The site considered here, on a putative pterin-4-alpha-carbinolamine dehydratase from Pseudomonadota, poses a problem of mixed chemistry: a binder must cover aromatic and aliphatic side chains while accommodating the charged and polar groups beside them. However plausible, the structures and binding effects described here are computed, not measured.

The target sequence is: MSLATERCIPDAPAMPVDDTVKLAAAQLDDWQVIGPQLEKTFRFGNFHETMALVNAIAWIAHSQDHHPDLEVDYNRCRVIWSTHSAGGLTRNDFICAARVDALFPDSDTE

The starting design, a 76-residue minibinder, is: SAEEEALKGVTIETVKLLARAMEEGNFAAKLKELGLSPEPLYEVLQEIAKKVTDPEEKRAVSVVLDALSITIARMQ

Backbone model:
């Protein structure tokens, strides 16, 4: 079962830090683990496209009952997944990031 | 062509299927399975959007159009 098709669960436990870095590198497209956060910045040509990403992510977040922090500018959006209640990153953060990746056609890299 | 035939079959039910694919984590894979390219599909869905009156169906069309627009933007 691919990471993107897994479902978020309530009360997921925090992952060991080494596991978070390995999972991001193995299964995600250019997401960075920075402390307790899993983040990626998307860039677009205009605000309409930037907000289209925001809306697509909102749909995914609602379906999984797990929500990111978003930093939105005219032409870019920084998407930040985290699980404050667990005290660190959980598998839910990675499931949601993978679902965002699954909006885009596969890359031949990795 | 096979894609032209697939496009002719697109309805509001196709849109609902794609919105569910976003929820299920397989949106791009579902497009490929259906033989639908993002840009021609975007144009067809804009026409469907003009005709849809149900609020839930409008939300599904809107979010699928958004997902297609970011895919199209990245393909350039």
């Amino acid at each position: 079962m691919s990471l993107a098709t897994e479902r978020c669960i309530p009360d997921a436990p925090a992952m060991p830090v080494d596991d978070t870095v390995k999972l991001a590198a193995a299964q995600l497209d250019d997401w960075q683990v920075i402390g307790p956060q899993l983040e990626k910045t998307f860039r677009f040509g205009n605000f309409h496209e930037t907000m289209a990403l925001v809306n697509a992510i909102a749909w995914i977040a609602h379906s999984q009952d797990h929500h990111p922090d978003l930093e939105v500018d005219y032409n870019r959006c920084r998407v930040i997944w985290s699980t404050h209640s667990a005290g660190g990153l959980t598998r839910n953060d990675f499931i949601c990031a993978a679902r965002v990746d699954a909006l885009f056609p596969d890359s031949d890299t990795e | 062509s096979a894609e032209e035939e697939a496009l002719k079959g697109v309805t509001i039910e196709t849109v609902k299927l794609l919105a569910r694919a976003m929820e299920e984590g397989n949106f791009a894979a579902k497009l490929k399975e259906l033989g639908l390219s993002p840009e021609p599909l975007y144009e067809v869905l804009q026409e469907i959007a003009k005709k849809v009156t149900d609020p839930e169906e409008k939300r599904a069309v809107s979010v699928v159009l958004d997902a297609l627009s970011i895919t199209i933007a990245r393909m350039q």

Binder residues A19, M22 and E23 of helix 2, with V63 of helix 5, gather around target W59. From helix 3, binder F27 and A28 meet the target stretch from A102 to P105, while helix 5 runs across target E49, A52 and N55. Each mutant is made from and compared with the template, the best design so far.

M75Q, in the binder's C-terminal loop, is predicted to bind better than the starting template. The methionine has no stable partner, whereas the glutamine grazes target P105. So faint a contact explains little, and the benefit may lie in replacing an unused hydrophobic group with a polar one. The mutation is carried forward.

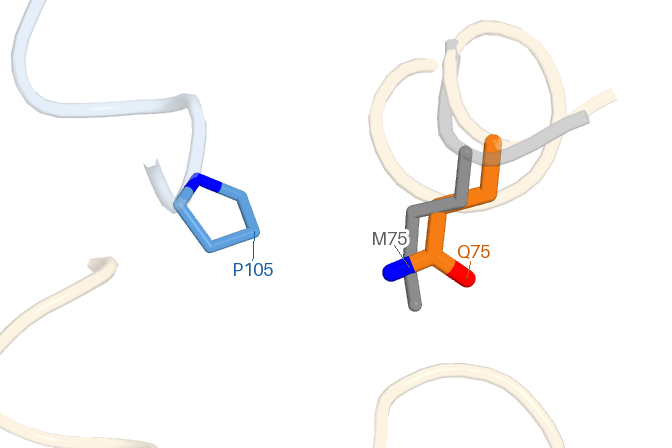
M75Q is shown beside target P105, with the old side chain in gray, the new one in orange and the target in blue. Only one of the repeated predictions is pictured each time, with dashes for its possible hydrogen bonds; the text counts only contacts that most of the models share.

Should R59F and R74V be made together, recognition of the target is predicted to deteriorate sharply. In binder helix 5, F59 rests against target W59, which the arginine only brushed. In the terminal loop, binder V74 still meets target F104 but forfeits a salt bridge to target D29. That loss may matter, although neither mutation is tested alone. Both are discarded.

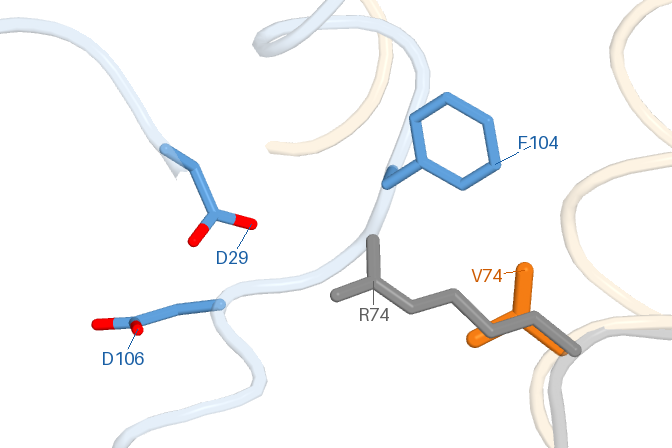
R74V is shown with target D29, F104 and D106.

The computed binding outcome for G25A, relative to the template, is a large loss. This binder loop glycine lies lightly against target A4, T5, R99 and A102, and with alanine the binder cannot be placed reliably. The turn may need glycine's backbone freedom or lack room for a methyl group, and G25 stays.

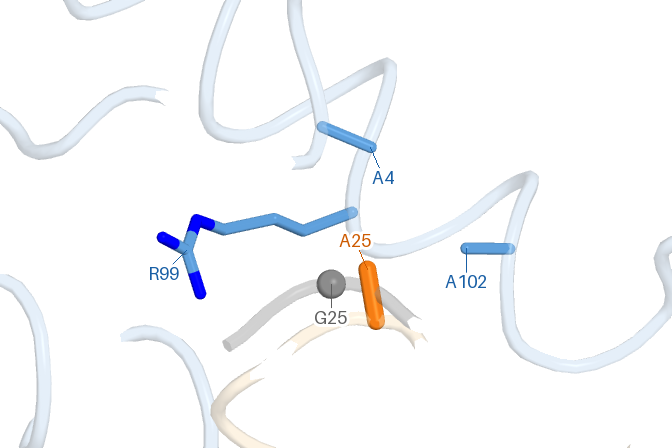
G25A is shown with target A4, R99 and A102.

One would expect the A73E mutant to bind more weakly than the template. The alanine, in binder helix 5, lies against target E49, and glutamate brings a second negative charge to that spot. Repulsion is the likely cost, and the mutation is dropped.

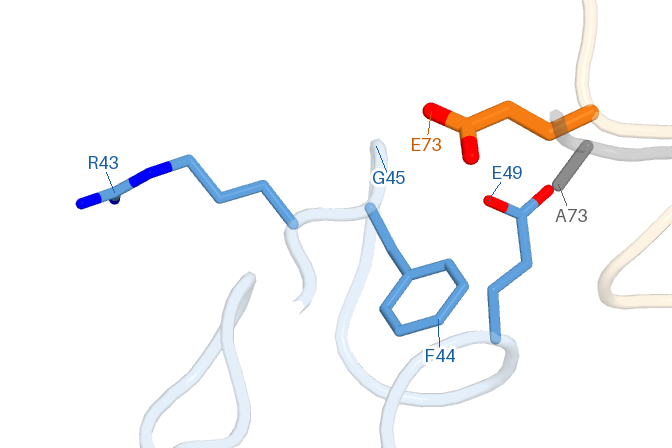
A73E is shown with target R43, F44, G45 and E49.

Against the template, E24I in binder helix 2 gives far worse predicted binding and is rejected. Glutamate and isoleucine both merely skim target A4, T5 and R99, so the contacts do not explain the result. A negative charge near target R99 may help even without a salt bridge.

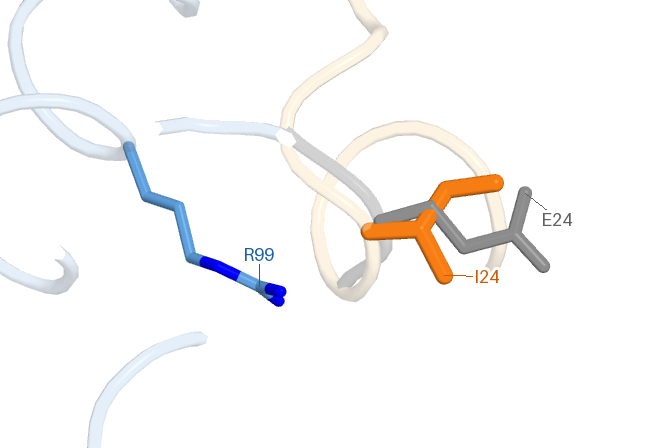
E24I is shown with target R99.

Should A28F be made in binder helix 3, modelled recognition deteriorates greatly. The phenylalanine still meets target F104 and P105, and both it and binder I70 now reach target L103. However, its backbone hydrogen bond to target A102 disappears, as does the bond from binder E23 to target W59. The ring seemingly pushes the binder out of register, and alanine is retained.

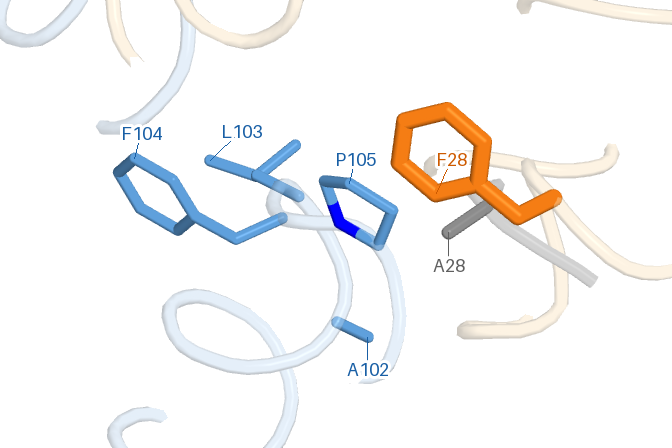
A28F is shown with target A102, L103, F104 and P105.

For E24I combined with I70Y, the predicted outcome against the template is a heavy loss. Binder E24 ordinarily sits at the rim, while I70 of helix 5 nestles among target F44, A52, L53 and F104. The mutant finds no dependable binding arrangement and is discarded. Tyrosine may crowd this pocket, but E24I is damaging alone, so the tyrosine's share is unknown.

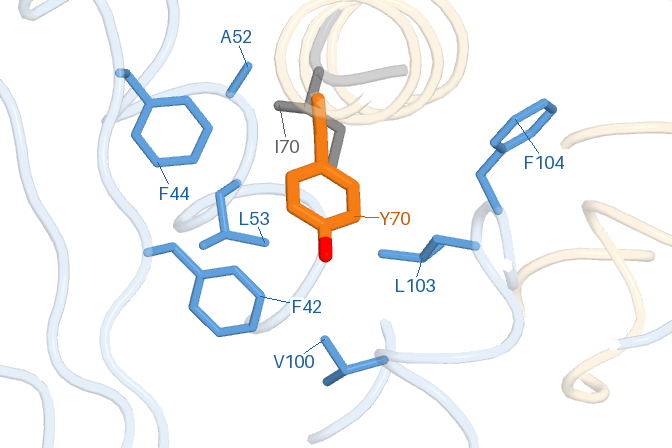
I70Y is shown with target F42, F44, A52, L53, V100, L103 and F104.

One would expect the Q75T mutant to bind about as tightly as the template. Threonine gives up the binder loop's glancing contact with target P105, which suggests that this contact matters little and that either polar residue serves. The template keeps glutamine.

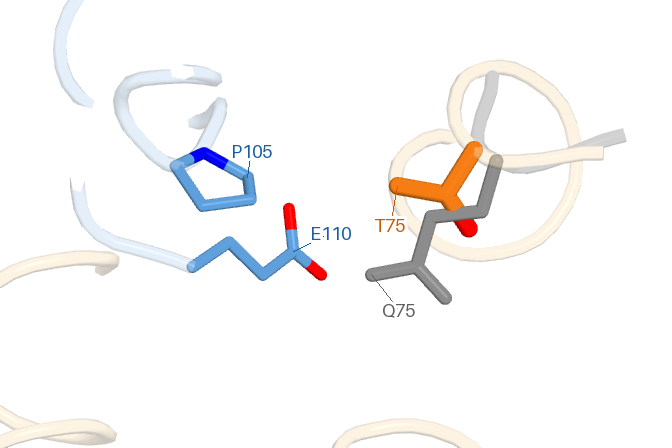
Q75T is shown with target P105 and E110.

D66Y is computed to bind far worse than the template. In binder helix 5, the aspartate lies against target A52 and N55 and hydrogen-bonds to the latter, whereas tyrosine leaves the binder's position uncertain. A bulky ring probably cannot reproduce this short polar contact, and aspartate stays.

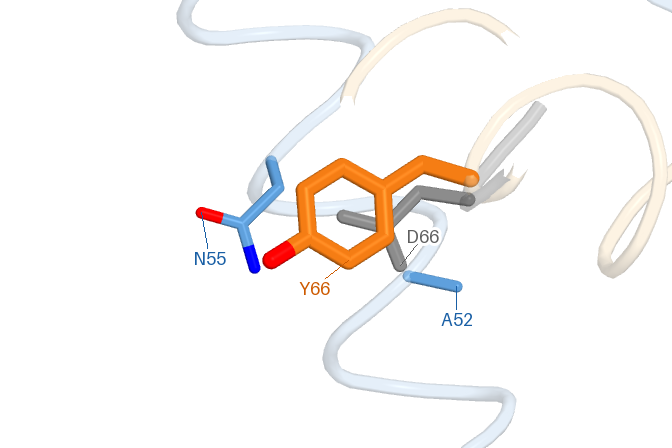
D66Y is shown with target A52 and N55.

Should T71I be made in binder helix 5, recognition is predicted to improve. Threonine hydrogen-bonds to the backbone of target L103 and touches target P105, and isoleucine keeps only the proline contact. A nonpolar side chain may suit these surroundings, though the contacts alone do not account for the gain. This mutant becomes the template.

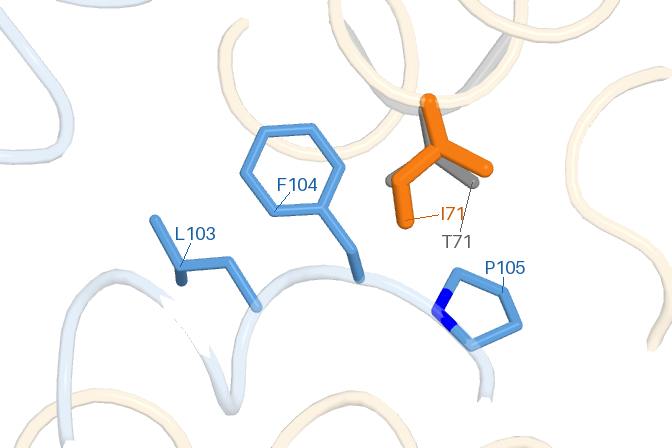
T71I is shown with target L103, F104 and P105.

The modelled binding outcome for A73L, compared with the template, is a large loss. Leucine meets target E49 as alanine did, and binder I71 gains contact with target L103, so no lost contact explains it. A larger hydrophobic group may screen the carboxylate from water without compensation. The mutation is rejected.

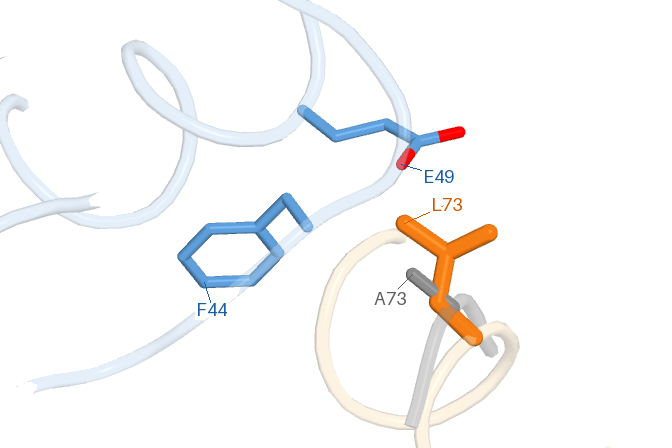
A73L is shown with target F44 and E49.

One would expect the mutant carrying F27Q and A28V to bind much more weakly than the template. In binder helix 3, F27 covers target L103 and A28 forms the backbone bond to target A102, but the mutant yields no trustworthy complex. Loss of the ring, crowding by valine or both could be responsible. Neither mutation is kept.

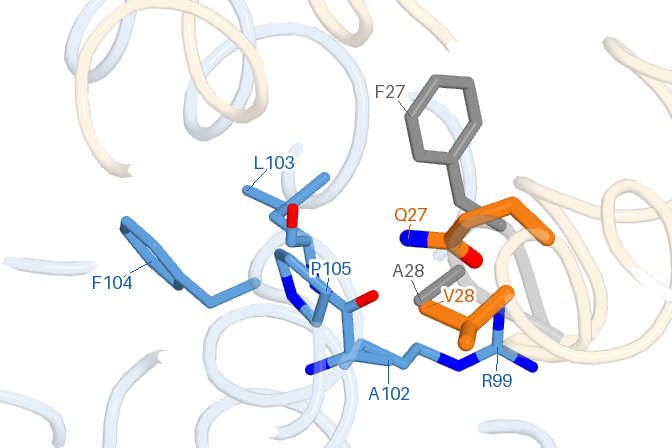
F27Q and A28V are shown with target R99, A102, L103, F104 and P105.

A67V, in binder helix 5, is about equivalent to the template in predicted binding. Alanine has no lasting partner, whereas valine reaches target L103, but the backbone hydrogen bond from binder A19 to target W59 is lost. The effects may cancel, and the template is unchanged.

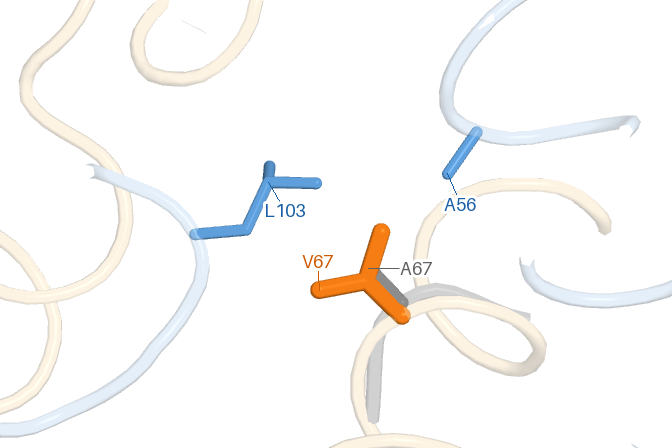
A67V is shown with target A56 and L103.

Should I70W be made, recognition is expected to deteriorate severely. The binder's isoleucine fits among target F44, A52, L53 and F104, while tryptophan leaves no convincing placement. The pocket appears to limit size and shape, so hydrophobicity alone is insufficient. Isoleucine remains.

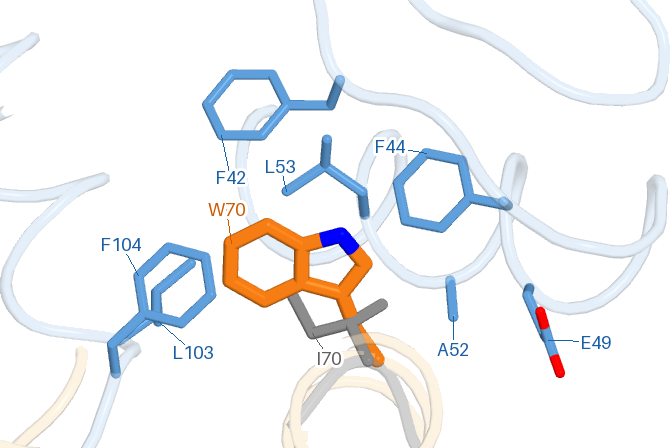
I70W is shown with target F42, F44, E49, A52, L53, L103 and F104.

The predicted binding outcome for E39R, set against the template, is a wash. Neither side chain engages the target from binder helix 4, which probably explains why charge reversal is tolerated. The mutation is not adopted.

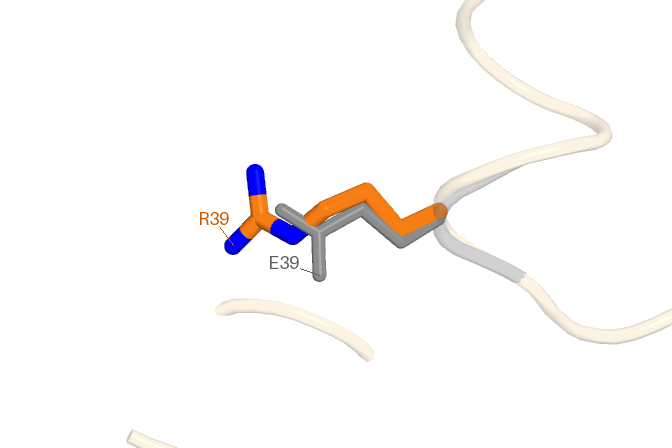
E39R is shown with no target residue close enough to be drawn.

One would expect the mutant carrying S69L and A73K, both in binder helix 5, to bind more tightly than the template. Where serine only grazed target A52, leucine lies against both A52 and E49. Lysine maintains the contact with target E49 and brings a complementary charge, though no salt bridge appears. Binder I71 also gains target L103, and binder R74 gains target F42 and F44. The credit cannot be divided, and both mutations enter the template.

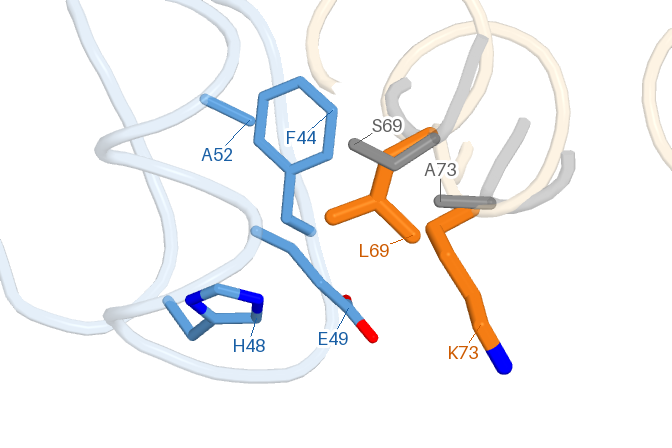
S69L and A73K are shown with target F44, H48, E49 and A52.

The reversion I71T is computed to bind about as well as this template. Threonine retains target F104 and P105 but loses L103, and binder A28 parts from target P105. The earlier advantage of isoleucine thus seems to depend on context. The template keeps I71.

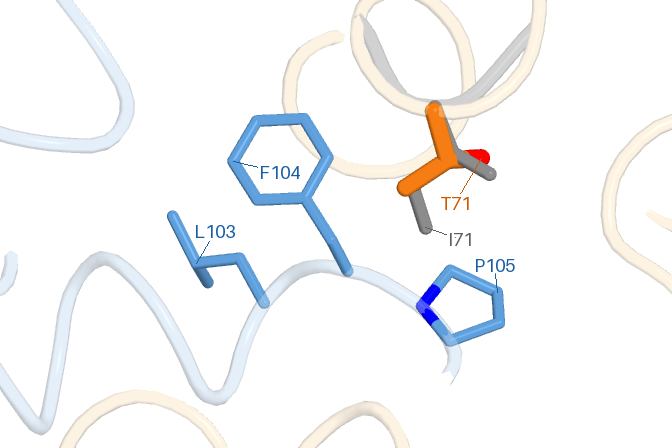
I71T is shown with target L103, F104 and P105.

Should A19V and K73R be made together, predicted recognition continues essentially unaltered. Binder V19 still touches target W59 but lacks alanine's backbone hydrogen bond to it, while binder R73 adds a salt bridge to target E49. These changes may offset each other or may both be minor, and neither is adopted.

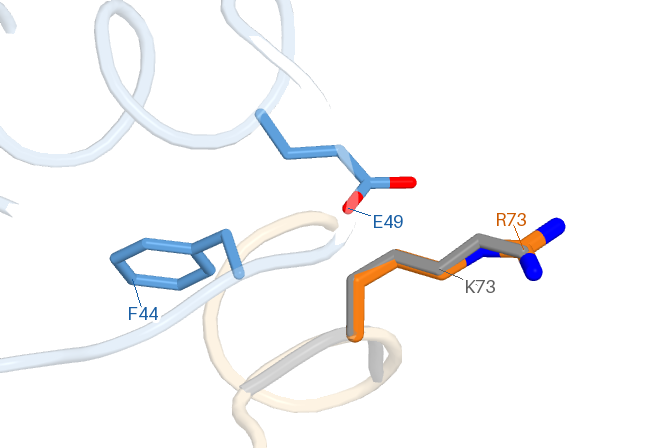
K73R is shown with target F44 and E49.

The computed binding outcome for M22Y, relative to the template, is a large loss. From binder helix 2, methionine fits between target A56, W59 and L103, and with tyrosine no reliable complex emerges. A rigid ring with a hydroxyl group probably cannot follow the flexible chain into this nonpolar recess. Methionine is retained.

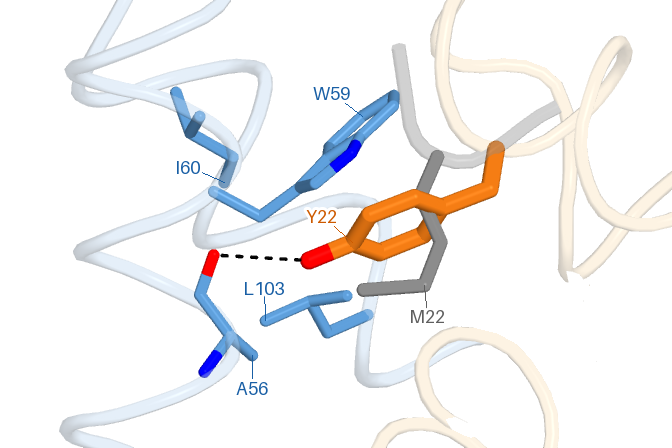
M22Y is shown with target A56, W59, I60 and L103.

The best design overall carries S69L, T71I, A73K and M75Q. Its interface is modelled with confidence, and it is predicted to bind far better than the starting design. In this complex, binder Q75 lies against target R43 and F44 and shares a backbone hydrogen bond with R43.

Its sequence is: SAEEEALKGVTIETVKLLARAMEEGNFAAKLKELGLSPEPLYEVLQEIAKKVTDPEEKRAVSVVLDALLIIIKRQQ

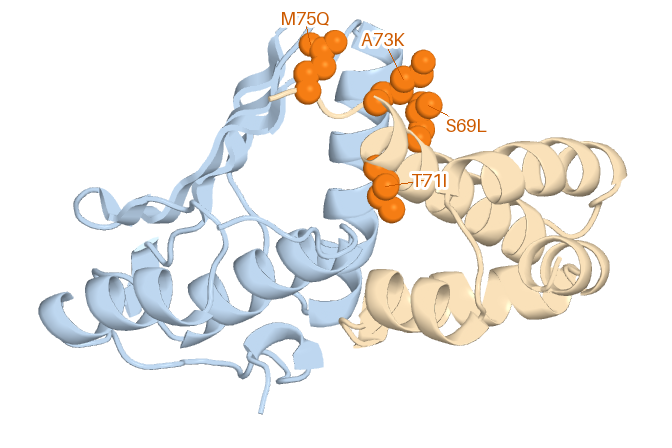
The final complex is shown with the target in pale blue, the binder in pale orange and the side chains that differ from the start as orange spheres.

The predictions favor a binder that fills this target's hydrophobic recesses with moderately sized side chains: M22 beside target W59 and L103, and I70 between target F44, A52, L53 and F104. Binder F27 adds cover over target L103. Around this core, they favor keeping binder G25 and A28 small, retaining E24, and preserving the hydrogen bonds from binder E23 and D66 to target W59 and N55, respectively.

Near target E49, the preferred combination is leucine at binder position 69 with a basic residue at 73, and the neighboring R74 is best retained on present evidence. Binder position 75 suits a neutral polar residue, while 71 takes isoleucine or, once L69 and K73 are present, threonine. The predictions argue against bulky aromatics at binder positions 22, 28, 66 and 70, and against glutamate or leucine at 73. Added nonpolar contact brings no predicted gain in the mutants where it displaces hydrogen bonds elsewhere in the interface.